Designing a nanobody against a probable chorismate pyruvate-lyase

Our target is a probable chorismate pyruvate-lyase from Pseudomonadota.

The target sequence: MKIRSSPFPFRAAWLPKPPASGAYRHWLVDNGSLTQRLRKHCAAFSVERVRQRWARPLPDEAMLLRMRPHERALLREVSLCCDGVQVVFAHSVLPRNSLRGAWHNLGRLGAKPLGAALFAHPEVVRTPLAFRKILPRHALYARAVEHLTERPACLWARRSVFMLHNAPILVTEVFLPGVLE

The starting nanobody, numbered sequentially along its chain: QVQLQESGGGLVQAGGSLRLSCAASGRTSSIASMGWFRQAPGKEREFVAAVLWESGVTYYADSVKGRFTISRDNAKNTVFLQMNSLKPEDTAVYYCAGLVEYTNTADQGKYDYWGKGTQVTVSS

Backbone model:
Amino acid sequence: MKIRSSPFPFRAAWLPKPPASGAYRHWLVDNGSLTQRLRKHCAAFSVERVRQRWARPLPDEAMLLRMRPHERALLREVSLCCDGVQVVFAHSVLPRNSLRGAWHNLGRLGAKPLGAALFAHPEVVRTPLAFRKILPRHALYARAVEHLTERPACLWARRSVFMLHNAPILVTEVFLPGVLE
Amino acid sequence: QVQLQESGGGLVQAGGSLRLSCAASGRTSSIASMGWFRQAPGKEREFVAAVLWESGVTYYADSVKGRFTISRDNAKNTVFLQMNSLKPEDTAVYYCAGLVEYTNTADQGKYDYWGKGTQVTVSS
């Protein structure tokens, strides 16, 4: 898979490295398939709590994908689980033009892993990973912890854009404390 | 280990169809995807199609899009290649291959298991 450099948006909120991320660091910086790594790490890997809806992405997500301000995308959110324990909250933005074009067969994945399908494509190019500490006021925090019994003080997230023939898909992965167990 | 057995090759006239099958046996639970590659005389082996085992998502080389369809039957550990509108340029030995790693399905160097191949000959 080719990795193409991507212009970061105008802000430094998403960083090229995850400083002071502790035990999360080796998960965050791994450029390989997270799905594959979790299947090796977990005795029983599963994709759960699949939620898909047409909505406007977060403003910084729209800017990264070069979307118009009011343009809707398919937002796909899932829990990646290890032996029934949530370890990652995945939040993906799939623009309509991407699903009508180069990525036309992704809208019907159901509970199957999106990341595995993205990595498997012969012509896909992926931007470098960018990282962010997710604090309770961040829009992704509430969704990431929705089903946790205890709420962490902060979380770490990574994201990248998968590009196929100028058709982008944004994948954001928020790591939960369960991944460290 | 995994063993792969292709079948369904043969001679067909241009414009005709063939269906290749590849049966997998052994420890098939480790397989992430299955692919078809082909090698014509004097040419390098090239990617034809692949399917992700769990999701059923498919990928095709540009030269076969719209004419070939890959599918799988997980219960029988079998992958199929339906080849329609065949051209003389499709003449090759077709190989079934199994990939354990979730990676680029066209990267033949990453495939872990290979069948012996089946000859497809398309006459004009």
């Amino acid at each position: 898979m080719k990795i193409r450099s991507s212009p970061f948006p105008f802000r430094a909120a998403w960083l090229p490295k995850p400083p002071a991320s502790g035990a999360y660091r080796h998960w965050l910086v791994d450029n390989g398939s997270l799905t594959q790594r979790l299947r090796k790490h977990c005795a029983a890997f599963s994709v759960e709590r699949v939620r898909q809806r047409w909505a406007r992405p977060l403003p910084d997500e729209a800017m990264l994908l070069r979307m118009r301000p009011h343009e809707r995308a398919l937002l796909r959110e899932v829990s990646l689980c290890c032996d029934g324990v949530q370890v990652v909250f995945a939040h993906s933005v799939l623009p309509r033009n991407s699903l009508r074009g180069a990525w036309h067969n992704l809208g019907r994945l159901g509970a199957k892993p999106l990341g595995a399908a993205l990595f498997a494509h012969p012509e896909v190019v992926r931007t470098p990973l960018a990282f962010r500490k997710i604090l309770p006021r961040h829009a992704l925090y509430a969704r990431a912890v929705e089903h946790l019994t205890e709420r962490p003080a902060c979380l770490w997230a990574r994201r990248s854009v998968f590009m196929l023939h100028n058709a982008p898909i944004l994948v954001t992965e928020v790591f939960l404390p369960g991944v460290l167990e | 280990q995994v063993q792969l057995q292709e079948s369904g090759g043969g001679l067909v006239q241009a414009g005709g169809s063939l269906r290749l099958s590849c049966a997998a046996s052994g420890r098939t639970s480790s397989i992430a995807s299955m692919g078809w590659f082909r090698q014509a005389p004097g040419k390098e082996r090239e990617f034809v199609a692949a399917v992700l085992w769990e999701s059923g998502v498919t990928y095709y080389a540009d030269s076969v899009k719209g004419r070939f369809t890959i599918s799988r039957d997980n219960a029988k550990n079998t992958v199929f290649l339906q080849m329609n509108s065949l051209k003389p340029e499709d003449t090759a030995v077709y190989y079934c291959a199994g990939l354990v790693e979730y990676t680029n399905t066209a990267d033949q160097g990453k495939y872990d298991y290979w069948g012996k191949g089946t000859q497809v000959t398309v006459s004009s």

Every structure here is computed, and every verdict on binding is a prediction from a modelled interface rather than a measurement.

We begin with Val57Thr in the binder's CDR2, a replacement thought to leave it far less able to bind. Valine only brushes the target's Asn105, Leu109 and Ala117, and with threonine the complex cannot be modelled reliably. The two are similar in shape, so perhaps a hydroxyl is unwelcome beside this largely nonpolar patch.

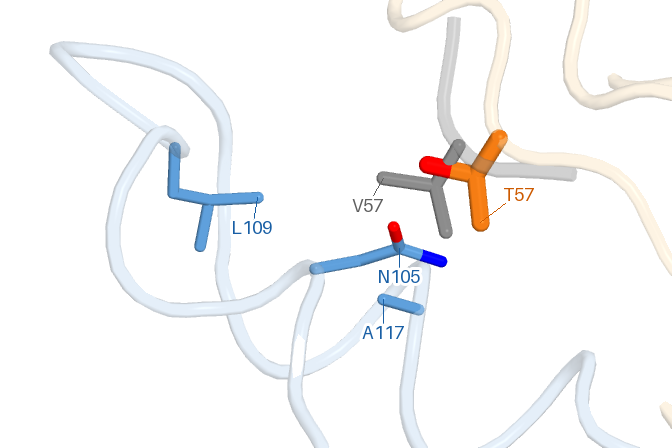
Val57Thr beside the target's Asn105, Leu109 and Ala117, with the old side chain gray, the new one orange and target residues blue. Here and below, any dashes link polar atoms that lie close in one sampled model; the discussion ignores those that don't recur across predictions.

Still on the starting design, we try Ser55Phe in CDR2 with Thr103Val in CDR3. I'd call the pair a predicted winner. Serine rests against the target's Lys112, while phenylalanine also reaches Pro113 and adds a backbone hydrogen bond to Lys112. Position 103 stays marginal, and the binder's Tyr102 loses its hydrogen bond to the target's Arg39. The ring seems the likelier contributor, but we carry both replacements forward in the working design.

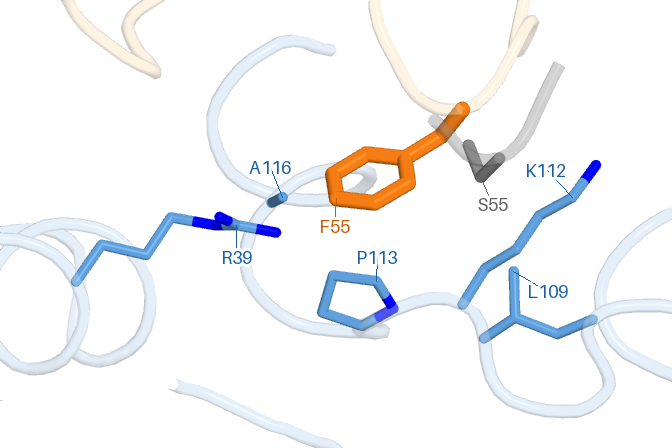
Ser55Phe with the target's Leu109, Lys112, Pro113 and Ala116.

The next trial combines Leu52Ser and Val57Phe in CDR2 with Glu101Thr in CDR3. If tested, it should come out far behind the working design. Beforehand, Leu52 lies against the target's Ala117 and Ala120, Glu101 meets its Gln36, and Val57 has no lasting contact. Afterwards there is no dependable binding arrangement, so we cannot single out a cause.

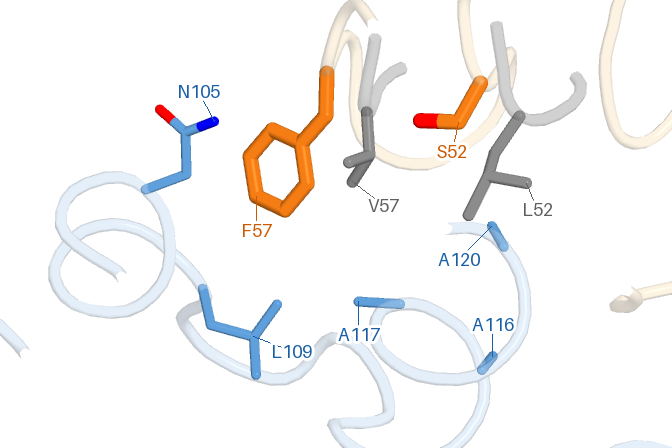
Val57Phe and Leu52Ser near the target's Leu109, Ala117 and Ala120.

Now take Val57Phe alone. This variant is predicted to be far better able to bind. The ring settles against the target's Asn105, Leu109 and Ala117, apparently filling space that valine cannot. The binder's Phe55 gains Leu109 and Ala117 too, and its framework Lys65 forms a salt bridge with the target's Glu123. Polar links from the binder's Glu54, Phe55 and Tyr59 disappear, seemingly a price worth paying. We keep Phe57, and suspect the previous trouble involved Leu52Ser, Glu101Thr or both.

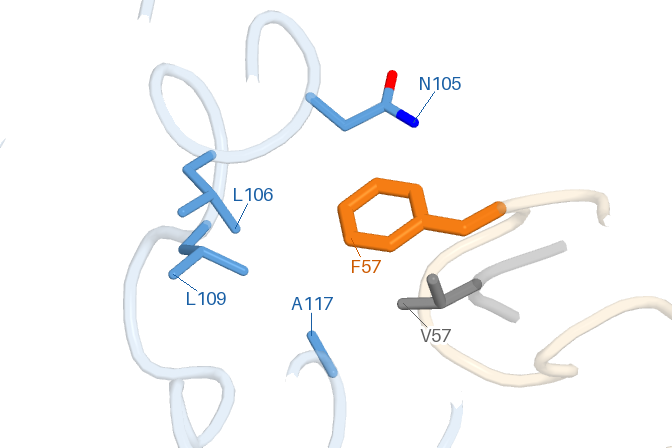
Val57Phe with the target's Asn105, Leu106, Leu109 and Ala117.

Next come Phe55Ser and Phe57Val, with Val100Gly in CDR3. I'd call this a heavy predicted loser. Position 55's broad contact shrinks to the target's Lys112, position 57 only grazes its patch, and Gly100 just skims the target's Gln36. New polar links form, but the salt bridges to the target's Lys40 and Glu123 go. Losing the rings is a plausible cause, though glycine may contribute.

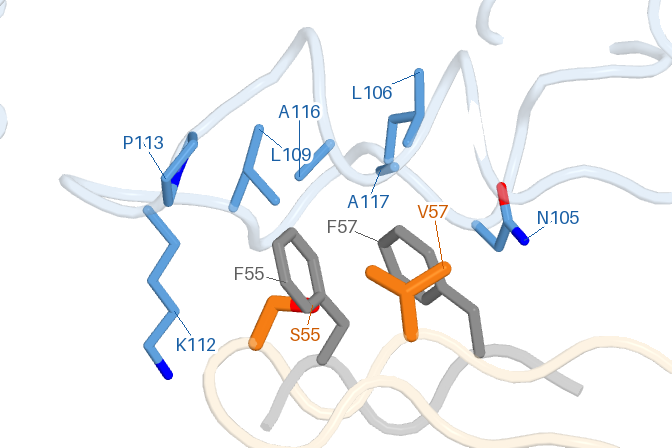
Phe55Ser and Phe57Val near the target's Asn105, Leu109, Lys112 and Ala117.

In CDR3 we try Val103Tyr with Asn104Asp. If tested, the pair should finish behind the working design. Tyrosine stays peripheral despite its size. Aspartate keeps asparagine's backbone hydrogen bond to the target's Phe119 and its contact with Pro122. These contacts do not explain the decline.

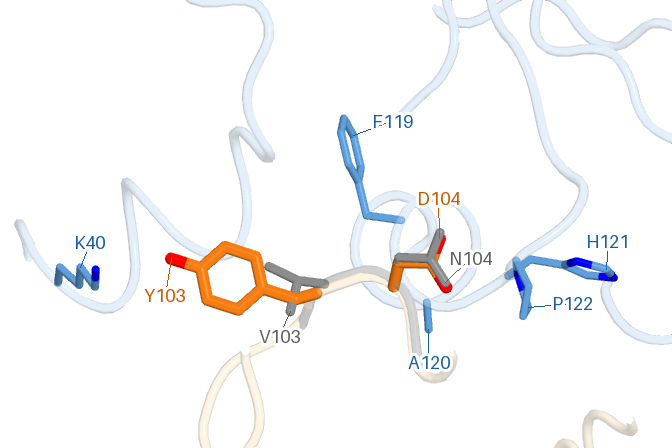
Asn104Asp and Val103Tyr near the target's Lys40, Phe119 and Pro122.

Back in CDR2, Tyr59Phe is thought to leave the binder about as able to bind as before. Either ring lies against the target's Ala120, His121 and Pro122, so the hydroxyl appears dispensable in this design. The working design keeps tyrosine.

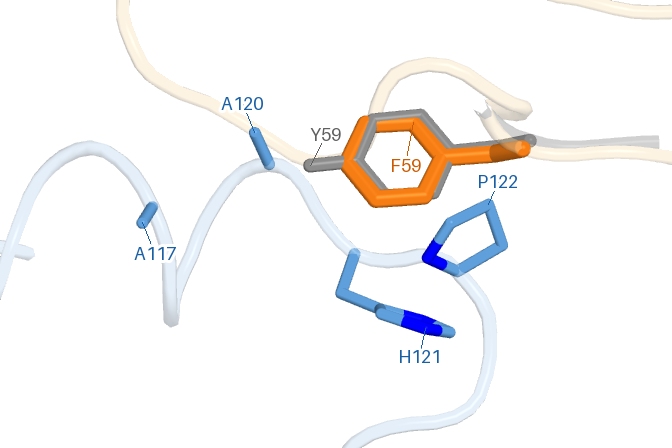
Tyr59Phe with the target's Ala120, His121 and Pro122.

Then we combine Leu52Met, Phe55Pro and Asn104Phe. I'd expect a loser for binding, by a wide margin. The original residues touch the target from Leu109 through to Pro122, but the variant finds no convincing placement. Proline removes a ring and constrains the CDR2 backbone, which could matter, although any of these replacements might be responsible.

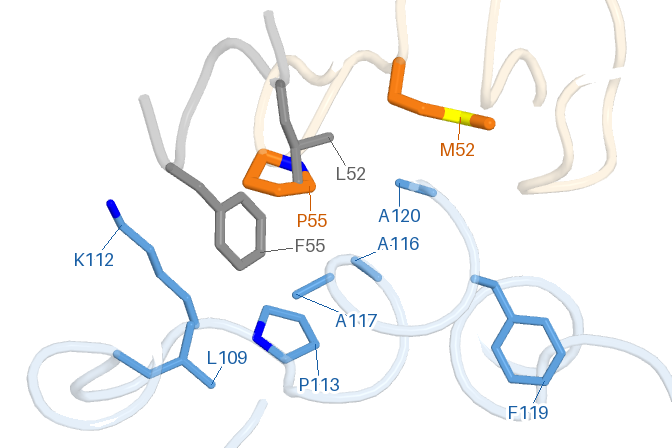
Phe55Pro and Leu52Met near the target's Leu109, Pro113, Ala117 and Ala120.

This trial joins Trp53Leu in CDR2 with Glu101Asp and Asp112Asn in CDR3. If tested, it should come out ahead of the working design. The binder's positions 53 and 112 make no sustained target contact before or after. Asp101 preserves glutamate's contact with the target's Gln36 and its salt bridge to Lys40, and adds a hydrogen bond to Gln36. The shorter acid may fit better, but its effect is not isolated. All three replacements join the working design.

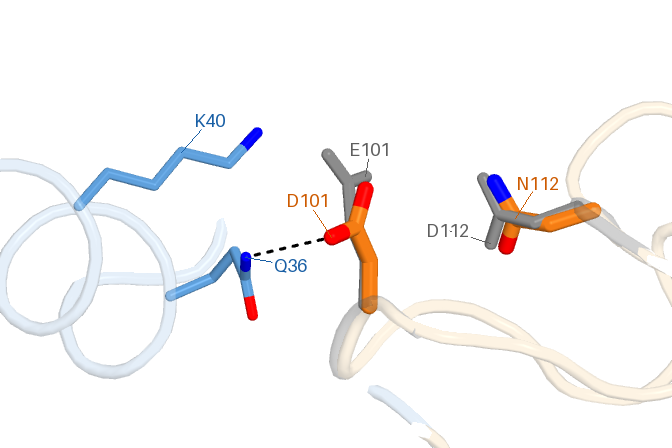
Glu101Asp and Asp112Asn, shown with the target's Gln36 and Lys40.

Now consider Phe57Gln, predicted to leave the binder much less able to bind. Glutamine gives up the target's Leu109 and Ala117 and only brushes Asn105. The binder's Phe55 loses Leu109 and Ala117 as well, suggesting that the rings support each other. The polar links lost when Phe57 arrived return, apparently without compensating.

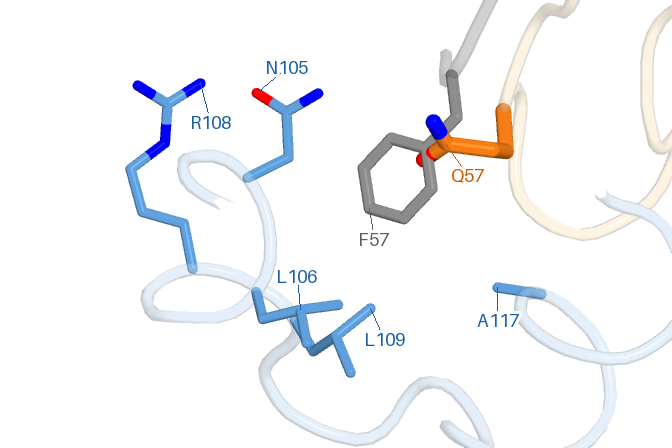
Phe57Gln with the target's Asn105, Leu109 and Ala117.

We next pair Phe57Asp with Asp101Asn. I'd call this a predicted loser, and a large one. No trustworthy complex emerges. One replacement puts a charge where the ring met the target's Leu109 and Ala117, and the other removes the charge that paired with its Lys40. Either could be costly.

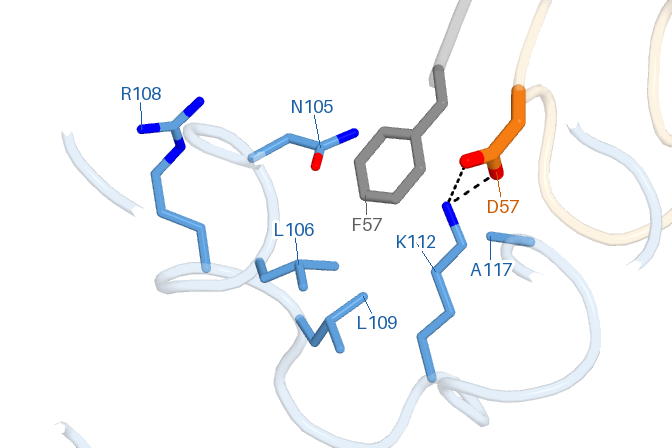
Phe57Asp near the target's Asn105, Leu109 and Ala117.

Within CDR2 we try Glu54Asp with Tyr59Gln. If tested, they should fall far behind the working design. Glu54 rests against the target's Lys112 and Tyr59 covers its Ala120, His121 and Pro122, whereas the variant's position on the target is uncertain. Since phenylalanine serves at 59, I suspect the missing ring, but the shortened acid remains a candidate.

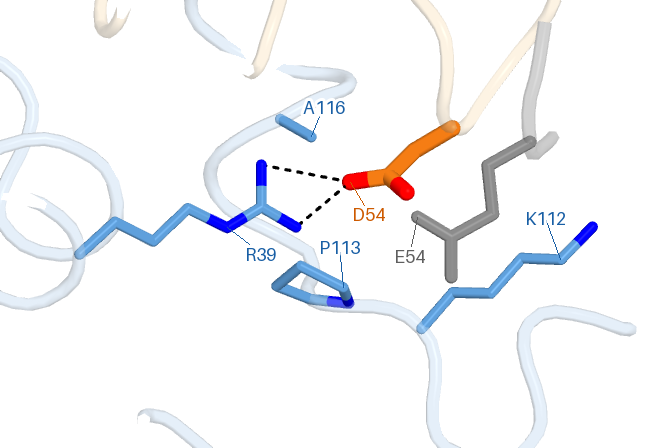
Glu54Asp with the target's Arg39, Lys112, Pro113 and Ala116.

Phe55Ile together with Asp101Phe is thought to weaken binding greatly. Isoleucine holds on to the target's Lys112 and Ala117 but loses Leu109, Pro113 and Ala116. Phe101 still touches the target's Gln36, yet cannot supply aspartate's hydrogen bond or salt bridge. Both losses could matter, and nonpolar character alone seems insufficient.

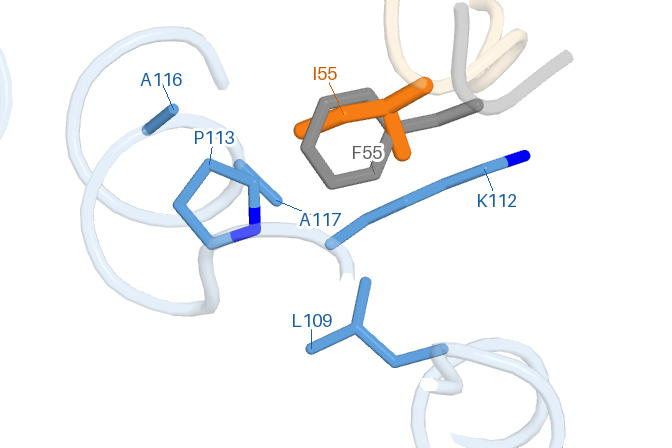
Phe55Ile with the target's Leu109, Lys112, Pro113, Ala116 and Ala117.

Turning to CDR3, we try Thr105Gly. I'd expect this one to lose badly on binding. Threonine sits against the target's Ala120 and hydrogen bonds to its backbone through both side chain and main chain. With glycine, the model cannot place the binder confidently. Removing the side chain probably costs an anchor and loosens the loop.

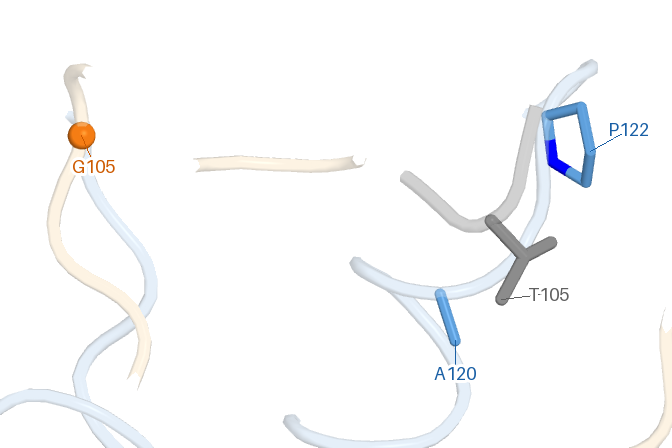
Thr105Gly, laid onto the earlier design's pose, with the target's Ala120 and Pro122.

What about Phe57His? If tested, it should trail the working design by a long way. Histidine still meets the target's Leu109 and Ala117, and trades Asn105 for Lys112, but the binder's Phe55 again loses Leu109 and Ala117. A smaller, more polar ring apparently cannot sustain the same nonpolar cluster.

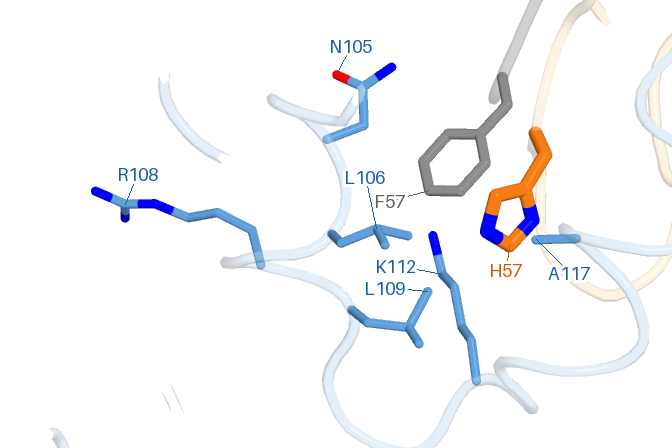
Phe57His with the target's Asn105, Leu109, Lys112 and Ala117.

We also try Phe55Ser with Phe57Ile, predicted to leave the binder far less able to bind. Serine retains only the target's Lys112, adding a backbone hydrogen bond, while isoleucine merely grazes Leu109 and Ala117. The binder's Lys65 also loses its salt bridge. Once more, new polar links seem a poor exchange for the rings.

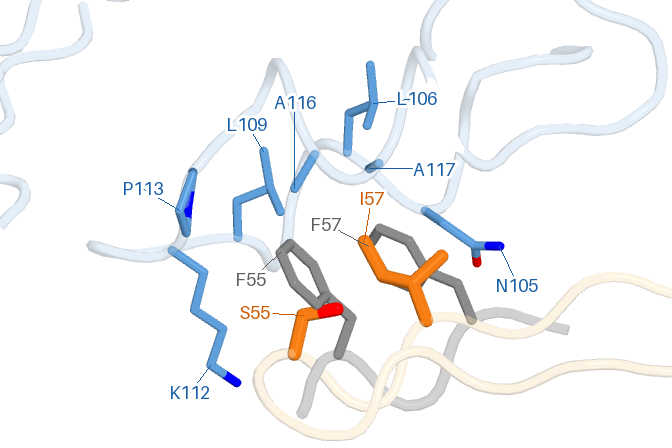
Phe55Ser and Phe57Ile near the target's Leu109, Lys112, Pro113 and Ala117.

The best design overall therefore carries Trp53Leu, Ser55Phe, Val57Phe, Glu101Asp, Thr103Val and Asp112Asn. It is predicted to bind far better than the starting nanobody, through a confidently modelled interface.

Its sequence: QVQLQESGGGLVQAGGSLRLSCAASGRTSSIASMGWFRQAPGKEREFVAAVLLEFGFTYYADSVKGRFTISRDNAKNTVFLQMNSLKPEDTAVYYCAGLVDYVNTADQGKYNYWGKGTQVTVSS

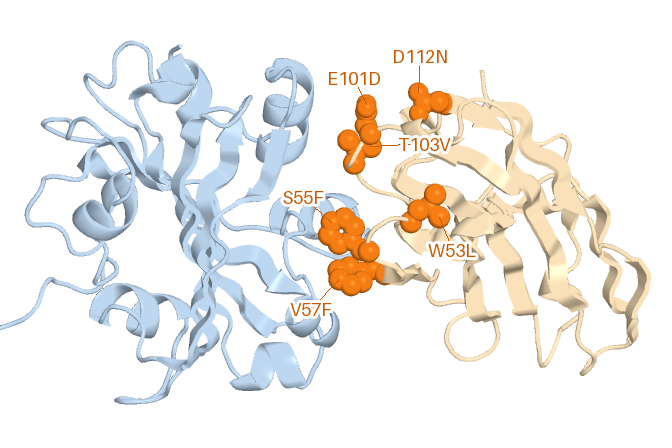
The whole final complex, with the target pale blue, the binder pale orange and side chains that differ from the start as orange spheres.

So what does this target want? The predictions favor large nonpolar rings in CDR2, over the target's Leu109 and the helix bearing Ala116, Ala117 and Ala120. Phenylalanine at binder position 57 has the clearest support, with Phe55 beside it and Leu52 against Ala117 and Ala120. At binder position 59, either tyrosine or phenylalanine suits the surface around the target's Pro122.

In CDR3, the predictions favor Thr105 holding the backbone of the target's Ala120 and, less certainly, a short acid at 101 facing its Gln36 and Lys40. The binder's Tyr102, Asn104 and Lys65 also contribute modelled contacts, though none is varied alone. The things to avoid are smaller or more polar residues at 57, glycine at 105 and, on evidence from combined replacements, losing Leu52, the rings at 55 and 59, or the charge at 101. Above all, the predictions argue against trading the paired phenylalanines for extra polar contacts.